Student: How does a small helical protein grip a site that mixes greasy aromatic side chains with charged ones? Covering the first kind risks stripping water from the second. The target is an imelysin-like domain-containing protein from Oleiphilus sp. HI0079, and the binder is a 64-residue minibinder.

Target: MQKLLFTLLATLSINTFASSQSCIKKYAAYTEVQEAWQNESTALVVNVLPQHSELANYYRDVQLAAINRRNLAVQLALQHFPNNVNTDSKLNQWIDYSPELEATLSKKSSSFKLAVQKYQKIKNKPQSENGDQFRKAFREIVTQSKEFQDLLSAFNSKVKELNTVKCTKNITR

Starting binder: MKIREILYLAIIFYAFAGKDGAKDFLKEQGISVEEAVKELIKYFGNANDVLSETYEEAVKEFKE

This is the structural model for those sequences.
């Protein structure tokens, strides 16, 4: 009797977790596509504009920290507020990331609080280079290259494809 | 540079460097965020399959 009750409770917990798992996996795939874009586009920029490597790597690091922070926020929102995650919308619209949401999730998760702190630390690093020469070189050289245009097109196509993937939230039972 | 070309580049800078990077570019071009949002909707509201996902995210972020 008691073993059957524990087995049933464990089964219910597993099924609830598995239901939210498909949306967590969909967003994790989106996170991977965003990370690949940041790493690949930055590698191209550093190769073509090595004199701007520090600033290019700064932008990559800020974006990767923001991407990780948002992925954790989506995971926690699916766990704690699944009705507030718009999983039928485009991936960039699944949550409304606000200071209020950030504060709420930081109280619920130390891992999320650390991701917020990491983002702020990276974003606030002083940069020795003025960005105007970088933006001019990026515009005139990088955006004109076929390699960059192909990377950007592939990124947008992968996001468009991911947006067609259906997933099931954890309260379908 | 024509306004359409500036806005196309702003979308690209948004994809690479995020909202702050795109805003820095627009500031250098003398275009306010408010003006950029109005013109983005005007020129790209129904077009641009290559940048469609990046365009939609950029318009959202530039508004608020």
């Amino acid at each position: 009797m008691q073993k059957l009750l524990f087995t049933l409770l464990a089964t219910l917990s597993i099924n609830t977790f598995a239901s939210s798992q498909s949306c967590i996996k969909k967003y994790a795939a989106y996170t991977e596509v965003q990370e690949a874009w940041q790493n690949e586009s930055t590698a191209l920029v550093v190769n073509v504009l090595p004199q701007h490597s520090e600033l290019a790597n700064y932008y990559r690091d800020v974006q990767l920290a923001a991407i990780n922070r948002r992925n954790l926020a989506v995971q926690l929102a699916l766990q704690h507020f699944p009705n507030n995650v718009n999983t039928d919308s485009k991936l960039n619209q699944w949550i409304d990331y606000s200071p209020e949401l950030e504060a709420t999730l930081s109280k619920k998760s130390s891992s999320f609080k650390l991701a917020v702190q990491k983002y702020q630390k990276i974003k606030n690093k002083p940069q020795s280079e003025n960005g105007d020469q970088f933006r001019k070189a990026f515009r005139e050289i990088v955006t004109q290259s076929k390699e960059f245009q192909d990377l950007l097109s592939a990124f947008n196509s992968k996001v468009k494809e991911l947006n067609t993937v259906k997933c099931t939230k954890n309260i379908t039972r | 540079m024509k306004i359409r070309e500036i806005l196309y580049l702003a979308i690209i800078f948004y994809a690479f460097a995020g909202k702050d990077g795109a805003k820095d570019f627009l500031k250098e071009q003398g275009i306010s965020v408010e003006e950029a949002v109005k013109e983005l909707i005007k020129y790209f509201g129904n077009a641009n399959d290559v940048l469609s996902e990046t365009y939609e995210e950029a318009v959202k972020e530039f508004k608020e």

Tutor: It needs both matching shape and partners for the charges. Every structure here is computed, and every verdict on binding is a prediction rather than a measurement. The binder's first helix lies against target Trp37, Tyr59, Phe134 and Phe138, its second faces Arg135, and its fourth runs past Lys90 and Asn156. Each trial mutates the best design so far, the parent.

Student: What happens with p.Phe25Gln and p.Leu51Gln?

Tutor: The modelled interaction gets weaker. Binder Leu51, in a loop, packs against target Leu152, whereas glutamine only grazes Asn156. Position 25 stays at the fringe of target Arg135 and Arg139. Losing the leucine pairing may matter, but the mutations aren't separated.

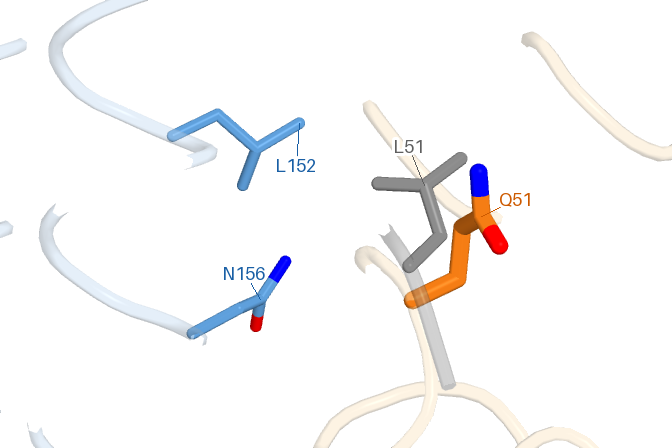
The p.Leu51Gln site near Leu152 and Asn156, with the old side chain gray, the new one orange and target residues blue. In every panel, a dashed line is a polar contact in that particular model; only those that persist from model to model count as bonds in the text.

Student: And p.Ala17Leu with p.Asp24Ser?

Tutor: A large predicted loss, with no reliable placement of the binder. In the parent, Ala17 in the first helix touches target Tyr59 and makes a backbone hydrogen bond with Gln63, while Asp24 forms a salt bridge with target Arg135. Leucine adds branched bulk and serine removes a charge; either could be responsible.

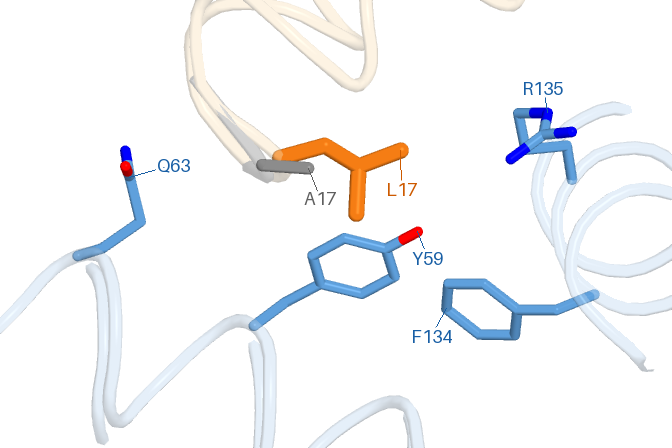
The p.Ala17Leu site with target Tyr59, Gln63, Phe134 and Arg135.

Student: How about p.Ala15Val with p.Glu28Asp?

Tutor: This is a much poorer predicted binder, and its position is uncertain. Binder Ala15 sits against target Trp37, its backbone hydrogen-bonding to Trp37 and Gln38, so valine may crowd a close approach. Binder Glu28 pairs with target Arg135, and aspartate has less reach. This trial alone cannot divide the blame.

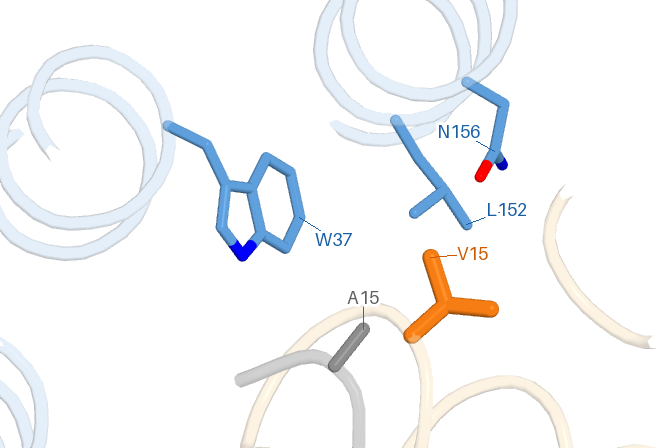
The p.Ala15Val variant laid onto the parent's pose, with target Trp37, Leu152 and Asn156.

Student: What does p.Glu53Val do?

Tutor: The modelled interaction gets far weaker, leaving no dependable complex. Glu53, in the binder's fourth helix, bridges to target Lys90, hydrogen-bonds to Asn163 and rests on Val159 and Lys160. Valine is short and cannot make those polar bonds, which probably explains the loss.

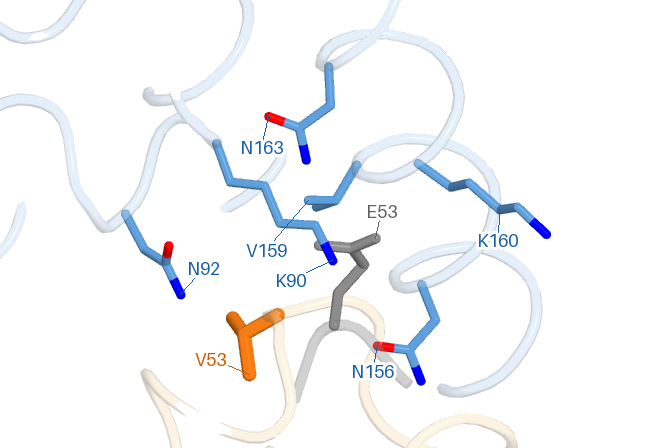
The p.Glu53Val variant laid onto the parent's pose, with target Lys90, Val159, Lys160 and Asn163.

Student: What about p.Phe16Ile?

Tutor: The predicted loss is large, and the binder finds no convincing pose. Its Phe16 nestles among target Ser41, Val45, Tyr59, Phe134 and Phe138. Isoleucine is hydrophobic too, but presumably cannot fill the space of a broad, flat ring.

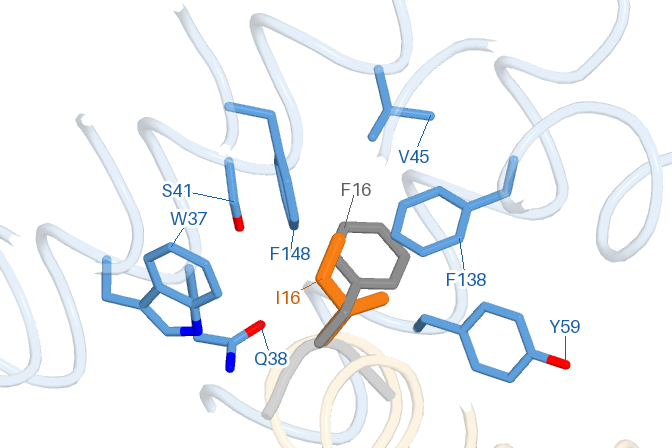
The p.Phe16Ile site with target Ser41, Val45, Tyr59 and Phe138.

Student: And p.Glu28Asp by itself?

Tutor: A predicted gain, so this becomes the parent. Aspartate keeps the salt bridge from the second helix to target Arg135, though it no longer packs against that residue. Binder Phe25 now does, and Phe13 reaches target Tyr59 and Phe134. The shorter acid may let its neighbours settle better. This also points to valine at 15 as the trouble in the earlier pair.

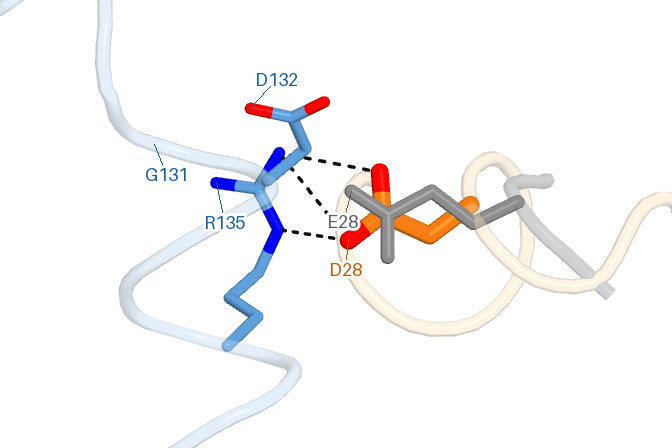
The p.Glu28Asp site with target Gly131, Asp132 and Arg135.

Student: What comes of p.Asp28Lys with p.Asn48His?

Tutor: Predicted binding falls sharply, and no trustworthy pose remains. Lysine puts a positive charge where binder Asp28 paired with target Arg135. Binder Asn48 is in a loop without lasting target contact, so the charge reversal is the likelier cause, though it isn't isolated.

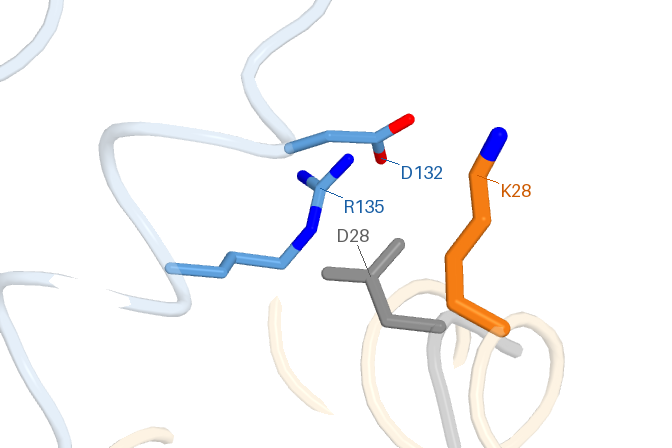
The p.Asp28Lys site with target Asp132 and Arg135.

Student: And p.Ile12Leu with p.Phe25Tyr?

Tutor: The pair makes a poorer predicted binder. Binder Ile12 touches target Phe138, Phe148 and Leu152; leucine keeps Phe148 and picks up Thr143 but loses the others. Tyrosine at 25 keeps target Arg139 and gives up Arg135. Both changes are chemically modest, yet either may spoil the fit.

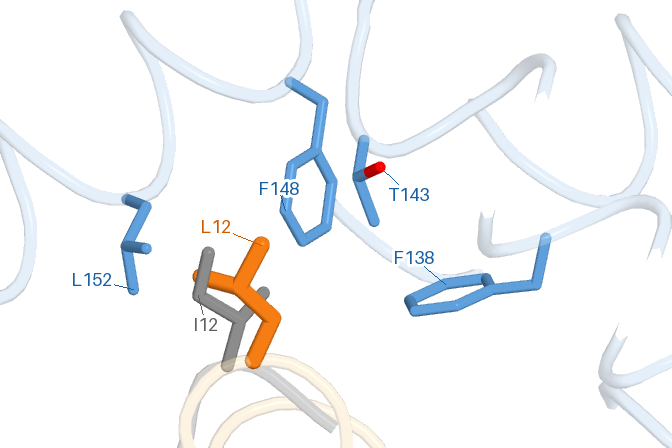
The p.Ile12Leu site with target Phe138, Thr143, Phe148 and Leu152.

Student: What of p.Asp24Glu with p.Asp28Glu?

Tutor: The modelled interaction weakens. Position 24 still lies against target Arg135, and position 28 still bridges to it. But the packing that binder Phe13 and Phe25 acquired with Asp28 disappears. That fits a preference for the shorter acid at 28, although Glu24 may contribute.

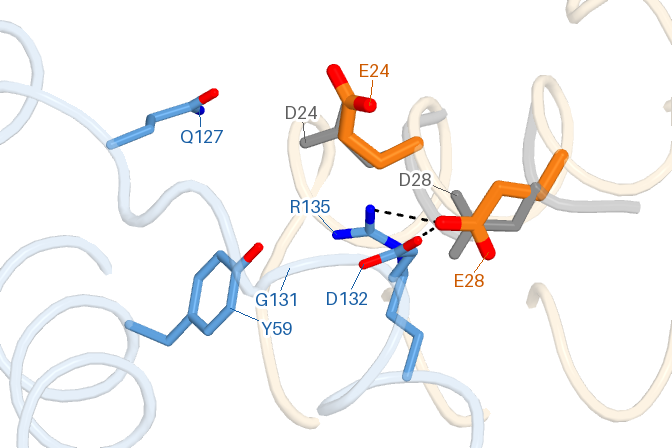
The p.Asp24Glu and p.Asp28Glu sites with target Tyr59, Asp132 and Arg135.

Student: How does p.Ala17Ile fare?

Tutor: It gives a predicted loss. Isoleucine keeps alanine's contacts with target Tyr59 and Gln63 and adds none. Salt bridges appear elsewhere, but binder Phe13 and Phe16 both lose touch with Tyr59. Branching next to the backbone may add bulk without useful reach.

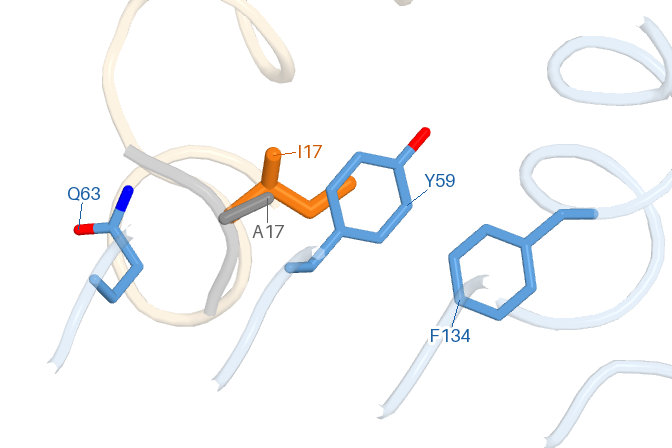
The p.Ala17Ile site with target Tyr59, Gln63 and Phe134.

Student: And p.Ala17Met with p.Leu40Met?

Tutor: The modelled interaction gets stronger, and both mutations enter the parent. Met17 keeps target Tyr59 and Gln63 while extending to Phe134, Arg135 and Phe138. Binder Phe13 and Phe16 lose Tyr59 here too, but a flexible, unbranched chain may compensate in a way the branched ones could not. Position 40, in the third helix, makes no persistent target contact either way, so Met17 is the likelier, unproven, source of the gain.

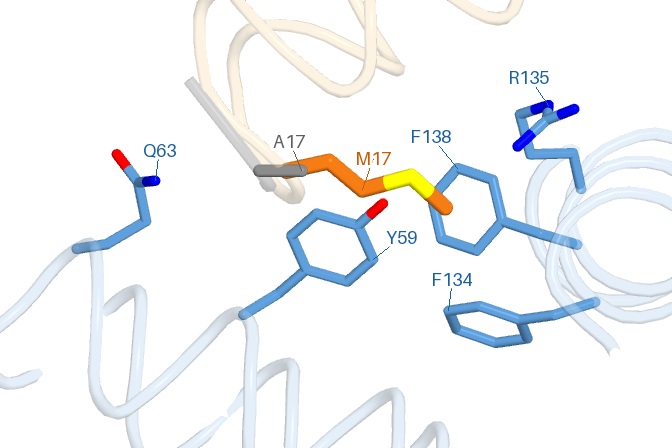
The p.Ala17Met site with target Tyr59, Gln63, Phe134, Arg135 and Phe138.

Student: What does p.Phe13Glu give?

Tutor: A far poorer predicted binder. Phe13, in the first helix, packs against target Arg135, Phe138 and Arg139. Glutamate gains a salt bridge with Arg139 but loses Phe138, and binder Leu9, Ala15 and Phe16 shed contacts too. The charge pair apparently cannot replace a ring covering the arginines' carbon stems and the aromatic surface beside them.

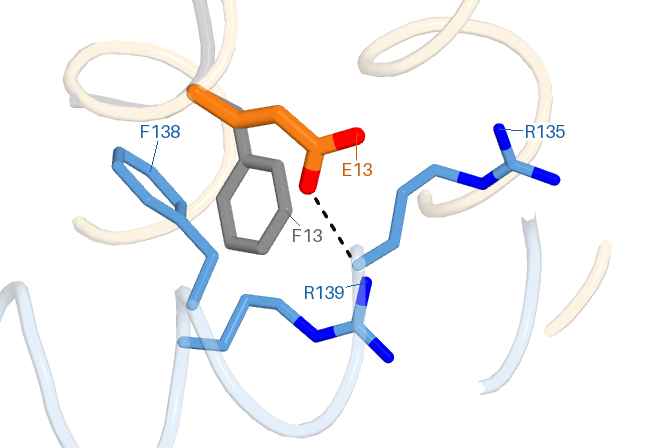
The p.Phe13Glu site with target Arg135, Phe138 and Arg139.

Student: What about p.Phe16Val with p.Val50Glu?

Tutor: Predicted binding weakens. Valine at 16 touches target Trp37, Phe138 and Phe148 but abandons Ser41, Thr42, Val45, Ala56 and Phe134. Binder loop residue 50 trades packing on target Ser153 for a backbone hydrogen bond with Asn156. An underfilled pocket is again plausible, though the contacts don't explain why this pair suffers less than isoleucine at 16 did.

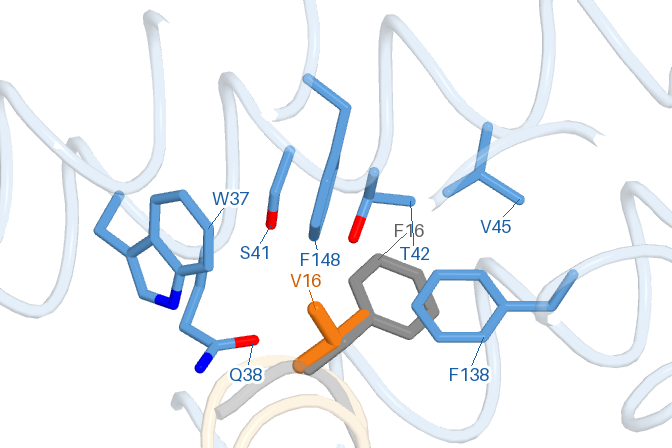
The p.Phe16Val site with target Trp37, Ser41, Val45, Phe138 and Phe148.

Student: And p.Glu57Pro?

Tutor: That is a predicted loss. Proline touches target Asn92 just as glutamate does, but binder Lys60 loses Asn92 and Gln93. Proline lacks the backbone hydrogen that helices use, so it may distort the fourth helix.

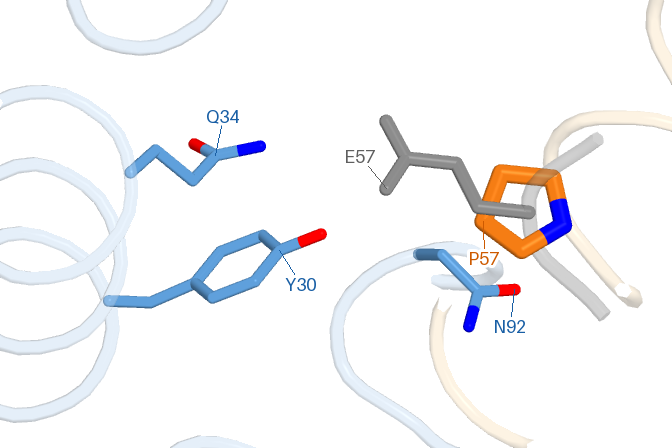
The p.Glu57Pro site with target Tyr30, Gln34 and Asn92.

Student: What follows from p.Gly21Glu with p.Glu61Lys?

Tutor: The result is a poorer predicted binder. Binder Gly21 scarcely meets the target, whereas glutamate hydrogen-bonds to Tyr59 and bridges to Arg135. However, binder Asp24 loses its own bridge to Arg135. Meanwhile, lysine at 61 turns a salt bridge with target Arg70 into a meeting of like charges. Those costs may outweigh the new bonds.

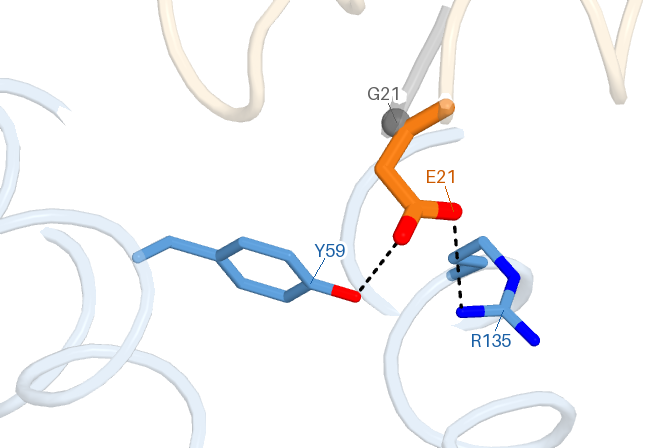
The p.Gly21Glu site with target Tyr59 and Arg135.

Student: And p.Phe13Tyr with p.Asp20Gly?

Tutor: The modelled interaction becomes much weaker. Tyrosine keeps target Arg135 and Phe138 and hydrogen-bonds to the Arg135 backbone, but loses Arg139. Glycine removes binder Asp20's salt bridge with target Lys123 and may loosen the second helix. Either mutation could account for it.

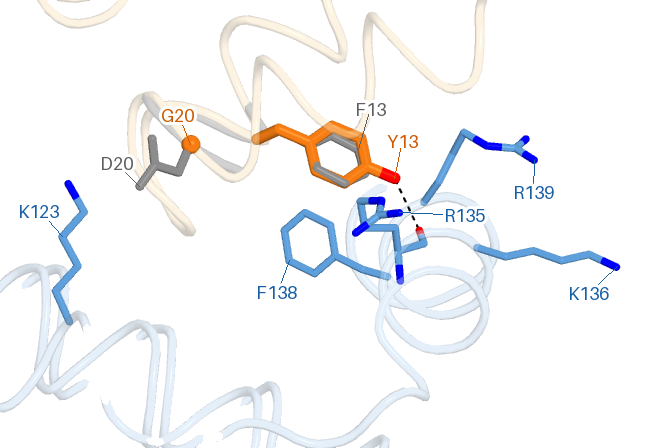
The p.Phe13Tyr and p.Asp20Gly sites with target Lys123, Arg135, Phe138 and Arg139.

Student: How about p.Ser52Thr with p.Glu57Ser?

Tutor: This is a better predicted binder, and both mutations are carried forward. Ser57 hydrogen-bonds to target Asn92, where glutamate merely packed, and binder Glu64 gains packing and a hydrogen bond with target Tyr97. Position 52 stays peripheral. A small polar residue at 57 may seat the fourth helix better, but Thr52 could share the credit.

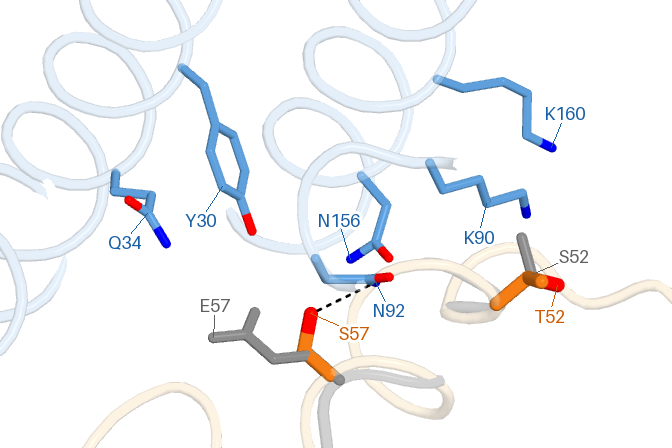
The p.Ser52Thr and p.Glu57Ser sites with target Lys90, Asn92, Asn156 and Lys160.

Student: And p.Met17Tyr with p.Gly18Leu?

Tutor: A large predicted loss, without a credible pose, so the parent stays. A rigid ring may not fit where binder Met17 threads among target Tyr59, Phe134, Arg135 and Phe138. Binder Gly18 only brushes target Gln63, but its loop may need glycine's flexibility. The effects can't be separated.

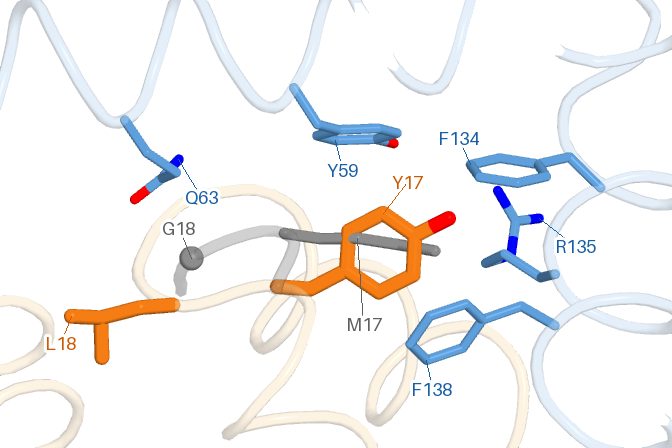
The p.Met17Tyr and p.Gly18Leu variant laid onto the parent's pose, with target Tyr59, Gln63, Phe134, Arg135 and Phe138.

Student: Which design comes out best overall?

Tutor: The one carrying p.Ala17Met, p.Glu28Asp, p.Leu40Met, p.Ser52Thr and p.Glu57Ser. It is a far better predicted binder than the start, and its interface is modelled with confidence.

Final binder: MKIREILYLAIIFYAFMGKDGAKDFLKDQGISVEEAVKEMIKYFGNANDVLTETYESAVKEFKE

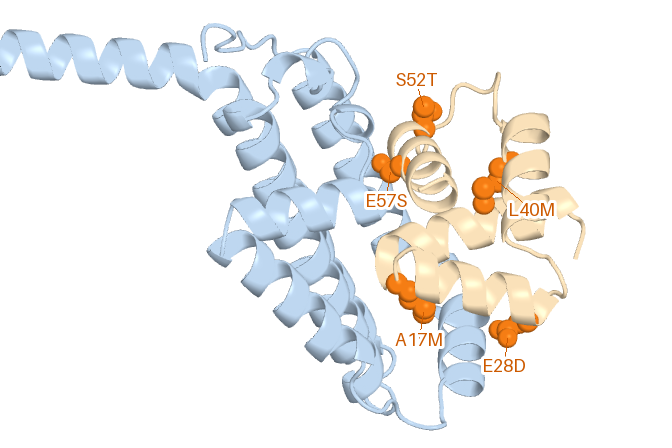
The final complex, with the target pale blue, the binder pale orange and side chains that differ from the start as orange spheres.

Student: So what does this target want from a binder?

Tutor: The predictions favor a closely fitted hydrophobic first helix around target Phe138: phenylalanine at binder positions 13 and 16 and, on evidence from paired mutations, isoleucine at 12, small alanine at 15 and flexible methionine at 17. Loop residue Leu51 adds nonpolar contact with target Leu152.

Around that core, they favor acids facing the target's positive charges, most clearly short Asp28 at Arg135 and Glu53 at Lys90. Binder Asp20 near Lys123, Asp24 near Arg135 and Glu61 near Arg70 also seem worth keeping, as does Ser57 beside Asn92, though none is tested alone.

They disfavor branched or ring-shaped side chains at 17, extra bulk at 15, smaller side chains at 16, proline at 57 and lysines facing the target's arginines. A new salt bridge is unlikely to pay in these models if it costs the aromatic packing at the centre.